# Designing a minibinder against ephrin-A5

The target is mouse ephrin-A5: QDPGSKVVADRYAVYWNSSNPRFQRGDYHIDVCINDYLDVFCPHYEDSVPEDKTERYVLYMVNFDGYSACDHTSKGFKRWECNRPHSPNGPLKFSEKFQLFTPFSLGFEFRPGREYFYISSAIPDNGRRSCLKLKVFVRPTNSCMKTIGVHDRVFDVNDKVENSLEPADDTVHESAEPSRGEN

The starting design is an 87-residue minibinder: SDEGLSEEEVVERQQRMPEAVARVFHSFLRAEGMTPDELRKMDEKEMLRKLRRFARRELRDMEDKKEAAEIIEMAQQLARFTMSEPQ

This is the structural model for those sequences.
Amino acid sequence: QDPGSKVVADRYAVYWNSSNPRFQRGDYHIDVCINDYLDVFCPHYEDSVPEDKTERYVLYMVNFDGYSACDHTSKGFKRWECNRPHSPNGPLKFSEKFQLFTPFSLGFEFRPGREYFYISSAIPDNGRRSCLKLKVFVRPTNSCMKTIGVHDRVFDVNDKVENSLEPADDTVHESAEPSRGEN
Amino acid sequence: SDEGLSEEEVVERQQRMPEAVARVFHSFLRAEGMTPDELRKMDEKEMLRKLRRFARRELRDMEDKKEAAEIIEMAQQLARFTMSEPQ
């Protein structure tokens, strides 16, 4: 069994379009565990939107320098094309599983404690006006299996809730709540 | 080329192609007896030349020659990407 695996794998949804506020802030990232999934949803539009008004992208994995410069041309590895803005069943969805050892994911291992980077380029290429980028941190194994102190975590907030504090919880938009909500 | 494909076919193809590319690249590493760390120490031009030669042999019997060429190009992308990652 994979070390650090949860009972149920989480899935993180990322809607890859320029109107997504997380991309507008420029620091979009998700923190995942080994065997979690990233689901990328391509831009999608009603048929009434002309194709030249739609966003279409090619997505690449890049190293840190490519992420910083938004440059896929030197060391980028093409992952997916988002080129069906009117697909009849909703946006195209592409998934990445963060497997520890897999010949099926880009030819390298995802390692705990490491960062991985995705960027996109527009179709047609209009310079870098649509530099959307995402950082993925794969958490250390011990951060995925843990149980440190009962009083700290088990405590369901119910809350603390009443707790007065606003929940900087966050989840909103951010990580994609996703993972929990989609499984 | 995704022209004419249904959306399900597009997704399947786009997930299958990187797997085919990864298999060629890993087969190359095994044939050379190298790990990715050792690959990072090679001269890039020499590595890409060896990989292209290997991939052409590996895929010589493939009927779809355009797909074979695409796999070879993507394997070179993967190799350059791998060489650029930190250890």

The site spans strands and loops of the target. Binder helix 4 covers a hydrophobic patch formed by target Met61, Val62, Phe77 and Phe108, while helix 1 runs from target Ser87 and Leu92 toward Gly107.

Every structure and binding verdict here comes from computation, not experiment. Each mutant is built on the best design so far, called the template, and compared with it.

## Ser84Gln/Pro86Asp

Binder Ser84, in helix 4, hydrogen-bonds to target Asn63 and touches Lys75, while binder Pro86, in the tail, grazes target Arg114. What do glutamine and aspartate do here?

The mutant scores far below the template. Gln84 keeps serine's contacts and Asp86 forms salt bridges with target Arg111 and Arg114, but helix 1 contacts rearrange. The local changes do not explain the drop.

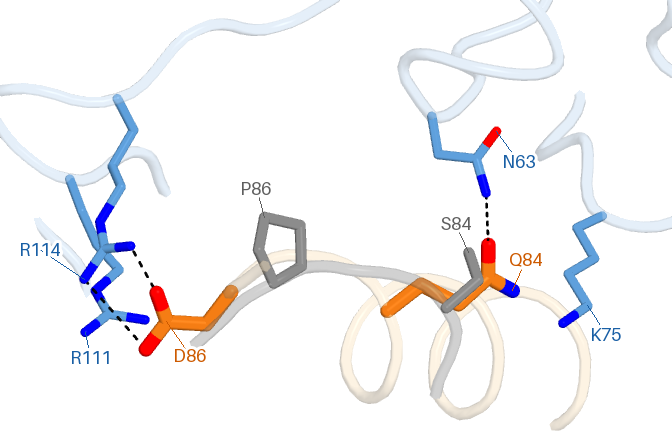
Ser84Gln/Pro86Asp, with old side chains gray, new ones orange, and target Asn63, Lys75, Arg111 and Arg114 blue. In every panel, a dashed line is a polar contact in that particular model; some don't hold up in repeat predictions, and the text doesn't count them.

## Ala22Gly/Pro36Arg

Ala22 in helix 1 rests on target Gly107, and Pro36 in helix 2 has no steady partner. How do glycine and arginine compare?

Predicted binding is about unchanged. Gly22 loses its contact, while Arg36 hydrogen-bonds to the target's Gly107 backbone and pairs with its Glu109. Gain and loss may cancel.

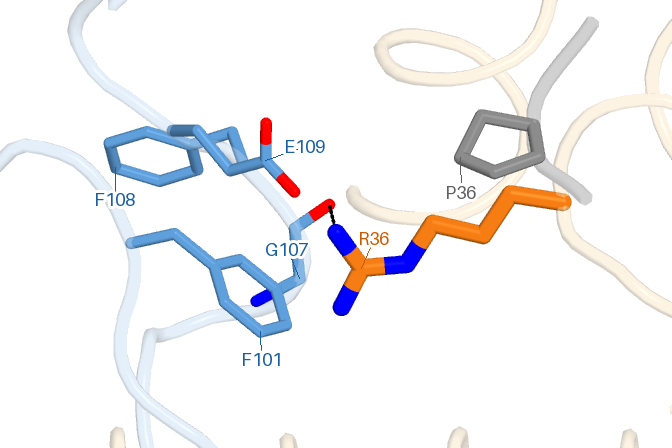
Pro36Arg beside target Phe101, Gly107 and Glu109.

## Asp2Gln/Phe25Ser

Asp2, in the binder's opening loop, bonds through its backbone to target Arg84 but lies near the like charge of Glu81. Phe25 in helix 1 makes no lasting contact. Does replacing both matter?

The mutant scores about level with the template. Gln2 removes the repulsion but loses the hydrogen bond, and Ser25 meets target Leu106, plausibly an even trade.

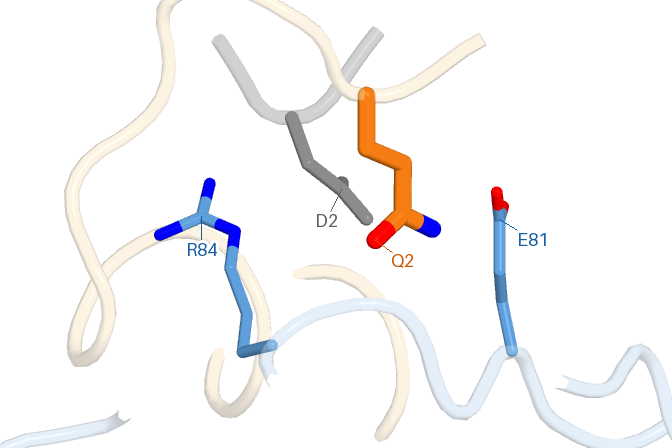
Asp2Gln near target Glu81 and Arg84.

## Glu19Leu/Phe81Trp

Glu19 in helix 1 has no stable contact, whereas Phe81 in helix 4 sits on the hydrophobic patch. What follows from leucine and a larger ring?

Expected affinity stays about the same. Trp81 keeps the patch and adds target Tyr116 and a hydrogen bond to the Val62 backbone, while Leu19 only skims the target. The patch seems to have room for tryptophan.

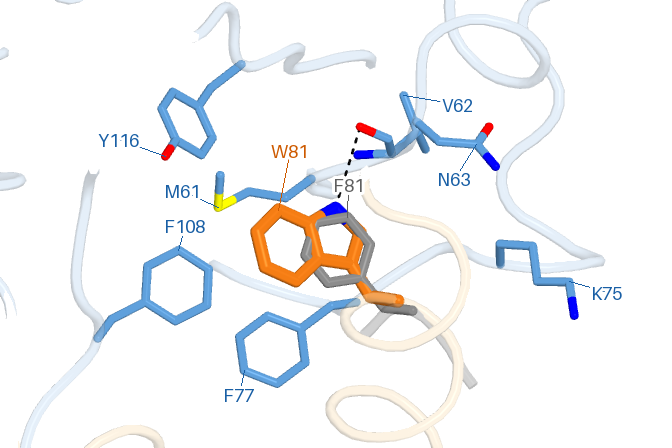
Phe81Trp among target Met61, Val62, Phe77, Phe108 and Tyr116.

## His26Tyr/Arg80His

His26 in helix 1 brushes target Gly107, and Arg80 in helix 4 brushes target Ser74 and Lys75. How do tyrosine and histidine fare?

The pair underperforms in silico. Tyr26 engages target Phe101 and Glu109, and His80 hydrogen-bonds to target Lys75. However, binder Glu44 loses its salt bridge to that lysine, and binder Gln77 and Gln87 lose hydrogen bonds, which may outweigh the gains.

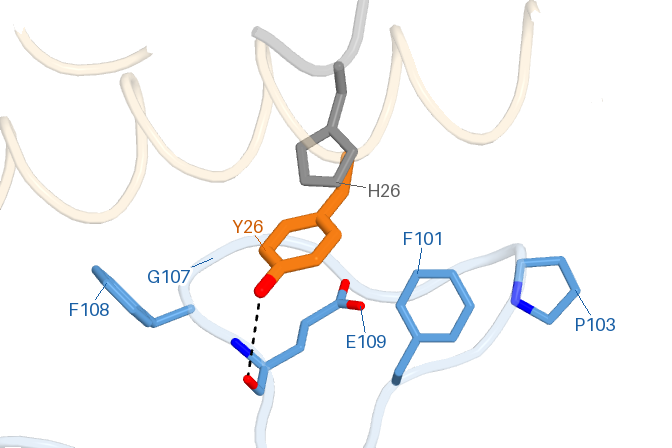
His26Tyr beside target Phe101, Gly107 and Glu109.

## Leu78Arg

Leu78 in helix 4 lies against target Phe77. What happens with a charged side chain here?

Arginine is predicted to improve binding, and this mutant becomes the template. Arg78 keeps target Phe77, reaches Phe108, hydrogen-bonds to the Gly107 backbone and forms a salt bridge with Glu109. Its hydrocarbon stem probably stands in for leucine while its tip satisfies the patch's polar rim. Binder His26 also gains a hydrogen bond to the target's Ser105 backbone.

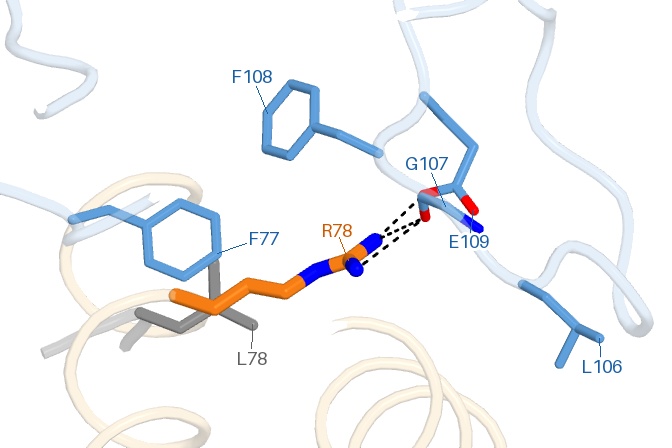
Leu78Arg with target Phe77, Gly107, Phe108 and Glu109.

## Glu7Asp

Glu7, early in helix 1, touches target Ser87 and Pro88. Does a shorter acid make a difference?

The prediction hardly moves, so the template stays. Asp7 pairs with target Arg84, hydrogen-bonds to Ser87 and touches Leu92. Such polar bonds may do little more than repay the cost of displacing water.

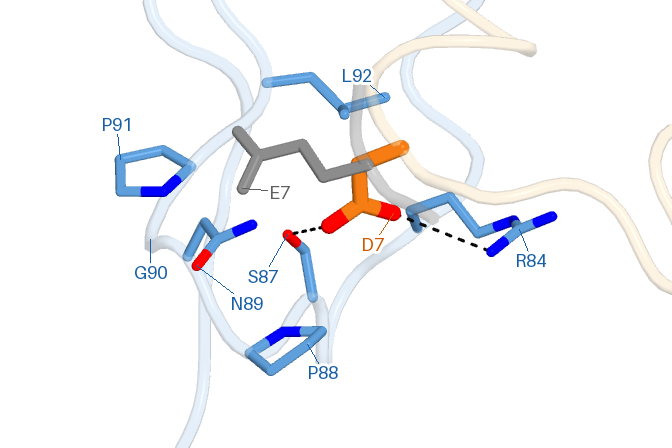
Glu7Asp near target Arg84, Ser87 and Leu92.

## Pro36Tyr/Phe81Gln

Binder Pro36 now rests on target Phe101, and binder Phe81 covers the hydrophobic patch. What do tyrosine and glutamine bring?

This mutant is expected to be a far weaker binder, and it cannot be placed reliably on the target. Trading the ring at 81 for a polar amide is the likely cause, though Tyr36 may contribute.

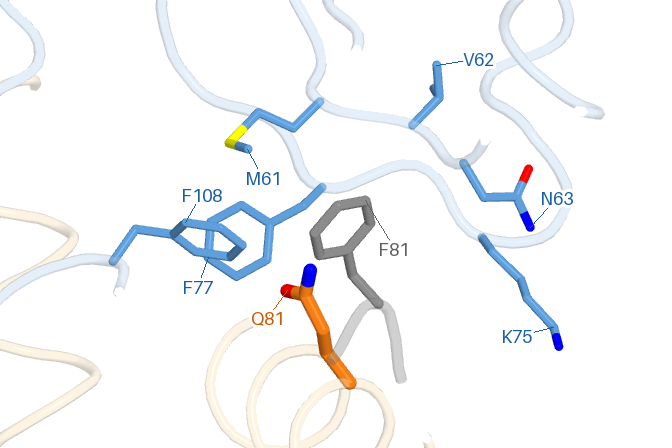
Phe81Gln with target Met61, Val62, Phe77 and Phe108.

## Arg80Tyr

Binder Arg80 leans on target Lys75. How does tyrosine compare?

It scores below the template. Tyr80 still touches the lysine, but binder Glu44 loses its salt bridge there, as it did with His80. A ring at 80 may disturb that pairing.

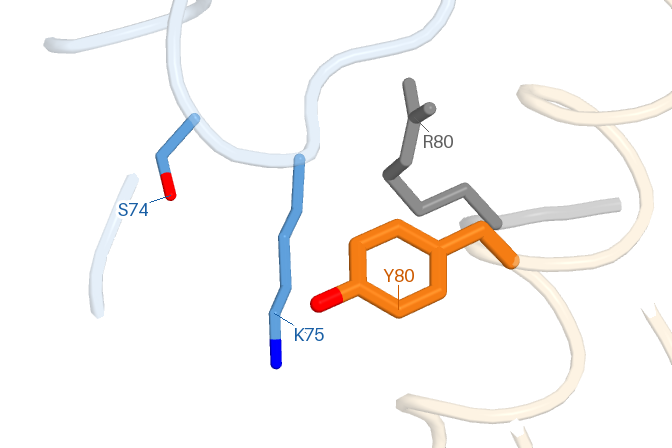
Arg80Tyr beside target Ser74 and Lys75.

## His26Trp/Phe81Asp

Binder His26 now touches target Phe101 and hydrogen-bonds to Ser105 and Glu109, while binder Phe81 occupies the patch. What if they become tryptophan and aspartate?

The replacements are expected to reduce affinity sharply, and no dependable bound arrangement emerges. Burying a charge on hydrophobic surface is probably costly, although the bulk of Trp26 could also matter.

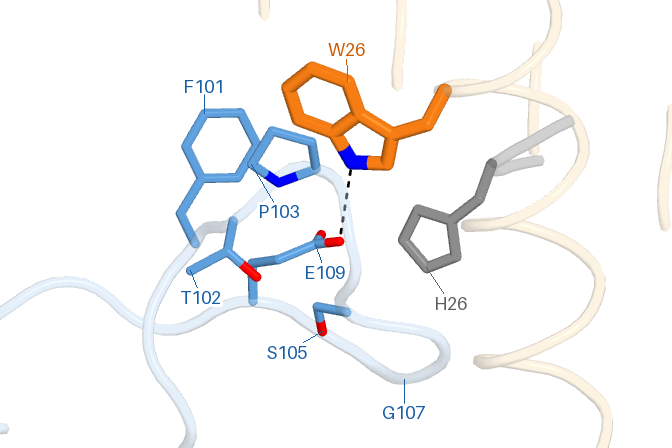
His26Trp among target Phe101, Ser105 and Glu109.

## Arg30Lys/Lys66Glu/Phe81Trp

Arg30 in helix 1 hydrogen-bonds to the backbone of target Pro103. In helix 4, Lys66 has no steady contact and Phe81 holds the patch. How does this combination do?

It underperforms badly in silico. Neither Lys30 nor Glu66 holds the target, Trp81 misses target Phe77, and binder His26 loses its hydrogen bonds. A looser hold on the target's Pro103 loop may contribute, but no single replacement can be blamed.

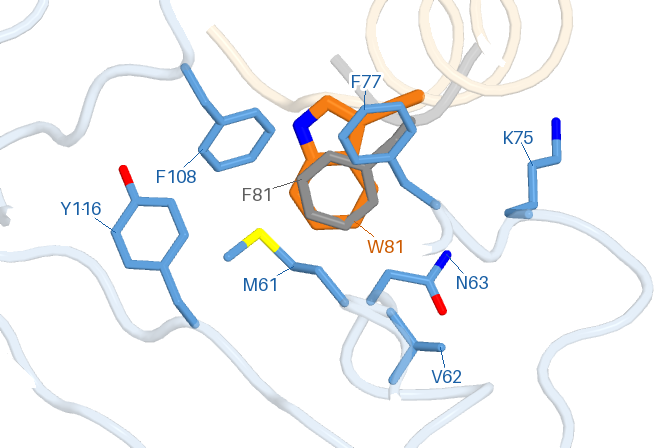
Phe81Trp near target Met61, Val62, Phe77 and Phe108.

## Pro36Leu/Gln77Met

Binder Pro36 contacts target Phe101. Gln77 in helix 4 touches target Phe77 and hydrogen-bonds to the Lys78 backbone. What is the effect of leucine and methionine?

They are predicted to impair binding slightly. Leu36 touches target Phe101 and Glu109, but Met77 scarcely reaches the surface. Its side chain cannot replace glutamine's hydrogen bond, which may explain the dip.

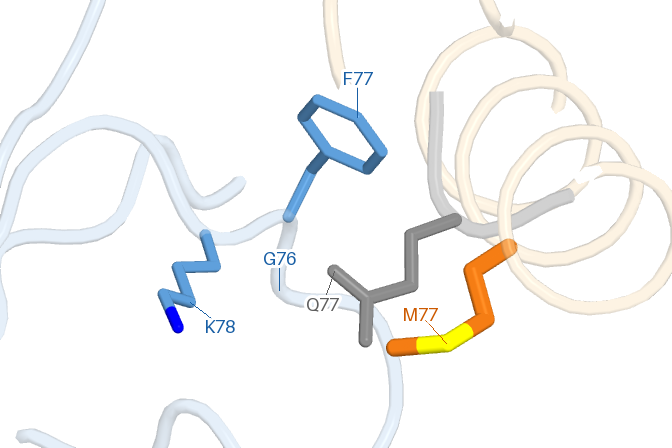
Gln77Met beside target Gly76, Phe77 and Lys78.

## His26Tyr/Asp37Glu

Binder His26 links target Ser105 and Glu109, and Asp37 in helix 2 pairs with target Arg111. What comes of enlarging both?

The mutant is expected to be a weaker binder. Glu37 keeps the salt bridge, and Tyr26 keeps target Phe101 and Glu109 but loses Ser105. Binder Leu29, Arg30 and Pro36 also lose contacts with this loop, suggesting that tyrosine fits it less well.

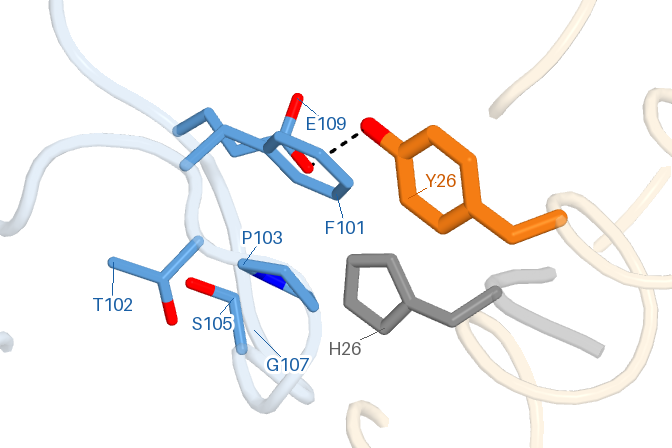
His26Tyr with target Phe101, Pro103, Ser105 and Glu109.

## Glu7Asp/Ala22Asn/Glu85Gln

Binder Glu7 touches target Ser87 and Pro88, binder Ala22 meets target Leu106, and Glu85 in the tail pairs with target Arg111. Where does replacing all three lead?

The result scores below the template. Asp7 pairs with target Arg84 and Asn22 bonds to the target's Leu106 backbone, but Gln85 gives up the salt bridge and binder Arg78 loses its backbone hydrogen bond. Since Glu7Asp alone is neutral, the other replacements are likelier causes.

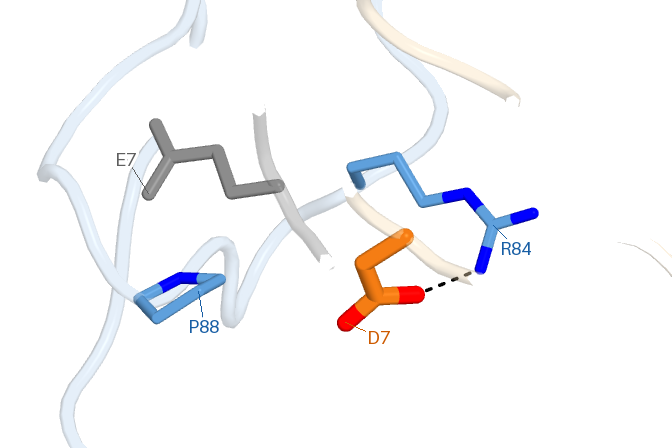
Glu7Asp near target Arg84 and Pro88, with the old binder laid onto the new pose.

## Glu7Asp/Pro18Phe/Phe81Trp

Pro18 in helix 1 only grazes target Arg79 and Leu106. Binder Glu7 lies by target Ser87, and binder Phe81 covers the patch. What do these replacements do together?

They are expected to enhance affinity, and all three enter the template. Phe18 lies against target Phe77, Arg79, Gly107 and Phe108. Asp7 pairs with target Arg84, and Trp81 reaches target Tyr116 and bonds to the Val62 backbone. Added packing at 18 is a plausible reason, though its effect is not isolated.

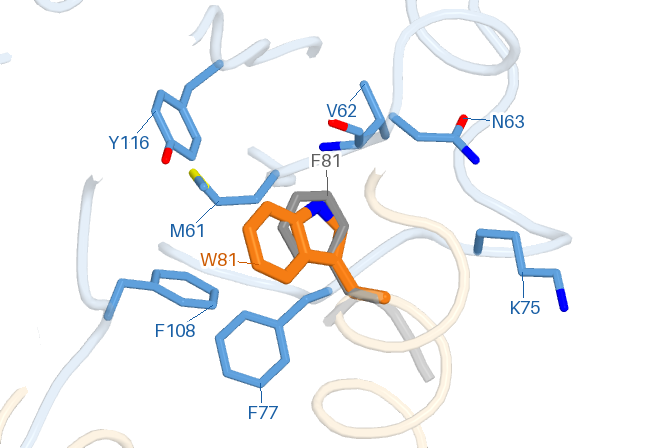
Phe81Trp among target Met61, Val62, Phe108 and Tyr116.

## Glu8Trp/Arg30Phe

In helix 1, Glu8 has no steady partner and Arg30 bonds to the backbone of target Pro103. Do aromatic side chains change anything?

The mutant roughly ties in silico and is not kept. Neither ring settles on the target, so the Arg30 hydrogen bond appears dispensable in this template.

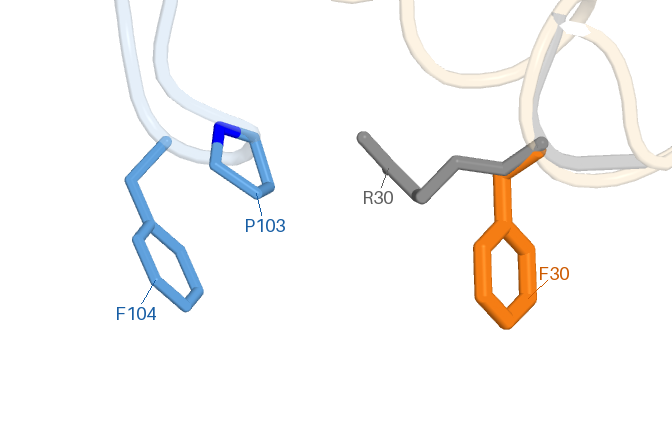
Arg30Phe near target Pro103 and Phe104.

## Phe18Met/Trp81Tyr

Binder Phe18 contacts target Phe77, Arg79, Gly107 and Phe108, while binder Trp81 extends from the patch to target Tyr116. How do methionine and tyrosine compare?

The mutant slightly outperforms the template in silico and replaces it. Met18 makes only glancing contact, and Tyr81 regains target Phe77 while giving up Tyr116 and the Val62 hydrogen bond. Binder Leu29, Arg30 and Met74 gain packing, so the benefit may come from small adjustments across the interface.

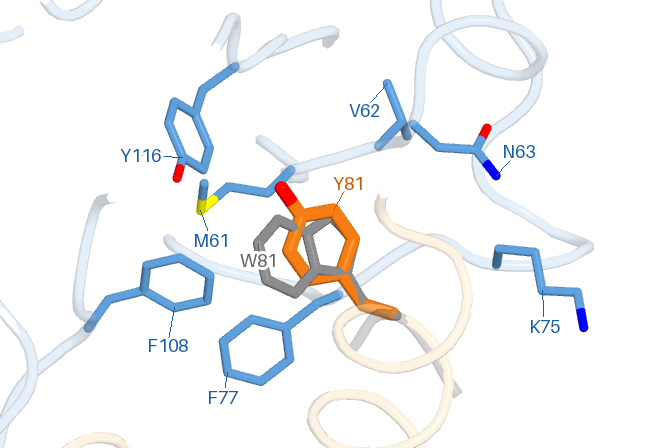
Trp81Tyr with target Met61, Val62, Phe77 and Phe108.

## Glu7Asp/Pro18Met/Leu78Arg/Phe81Tyr

The best design carries these four replacements and scores far above the start, with a confidently predicted interface.

Its sequence is: SDEGLSDEEVVERQQRMMEAVARVFHSFLRAEGMTPDELRKMDEKEMLRKLRRFARRELRDMEDKKEAAEIIEMAQQRARYTMSEPQ

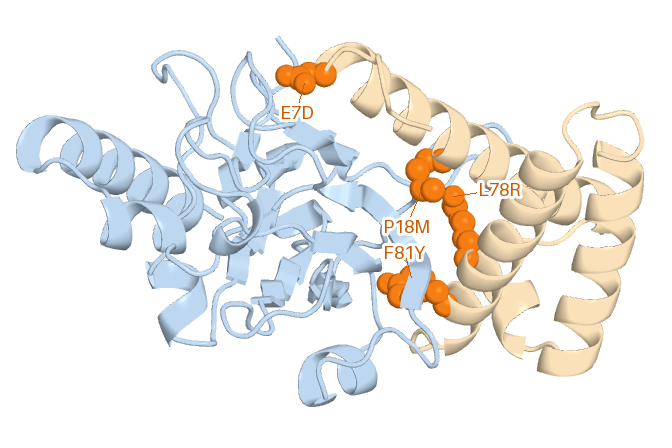
The final complex, with the target pale blue, the binder pale orange and side chains that differ from the start as orange spheres.

## What ephrin-A5 wants from a binder

The predictions favor an aromatic side chain at binder position 81, over target Met61, Val62, Phe77 and Phe108. Phenylalanine and tyrosine fit, while results with tryptophan depend on the accompanying replacements. Arginine at 78 has the clearest individual support, combining packing on that patch with a salt bridge to target Glu109.

Around this core, the favored designs keep histidine at 26 against the target's Ser105 loop, glutamine at 77 for a bond to the target backbone, and acids at 7, 37 and 44 facing target Arg84, Arg111 and Lys75, respectively. A hydrophobic side chain larger than proline may help at 18.

The predictions disfavor glutamine or aspartate at 81 and larger rings at 26, though these appear only alongside other replacements. They also disfavor rings at 80, which coincide with loss of the salt bridge between binder Glu44 and target Lys75.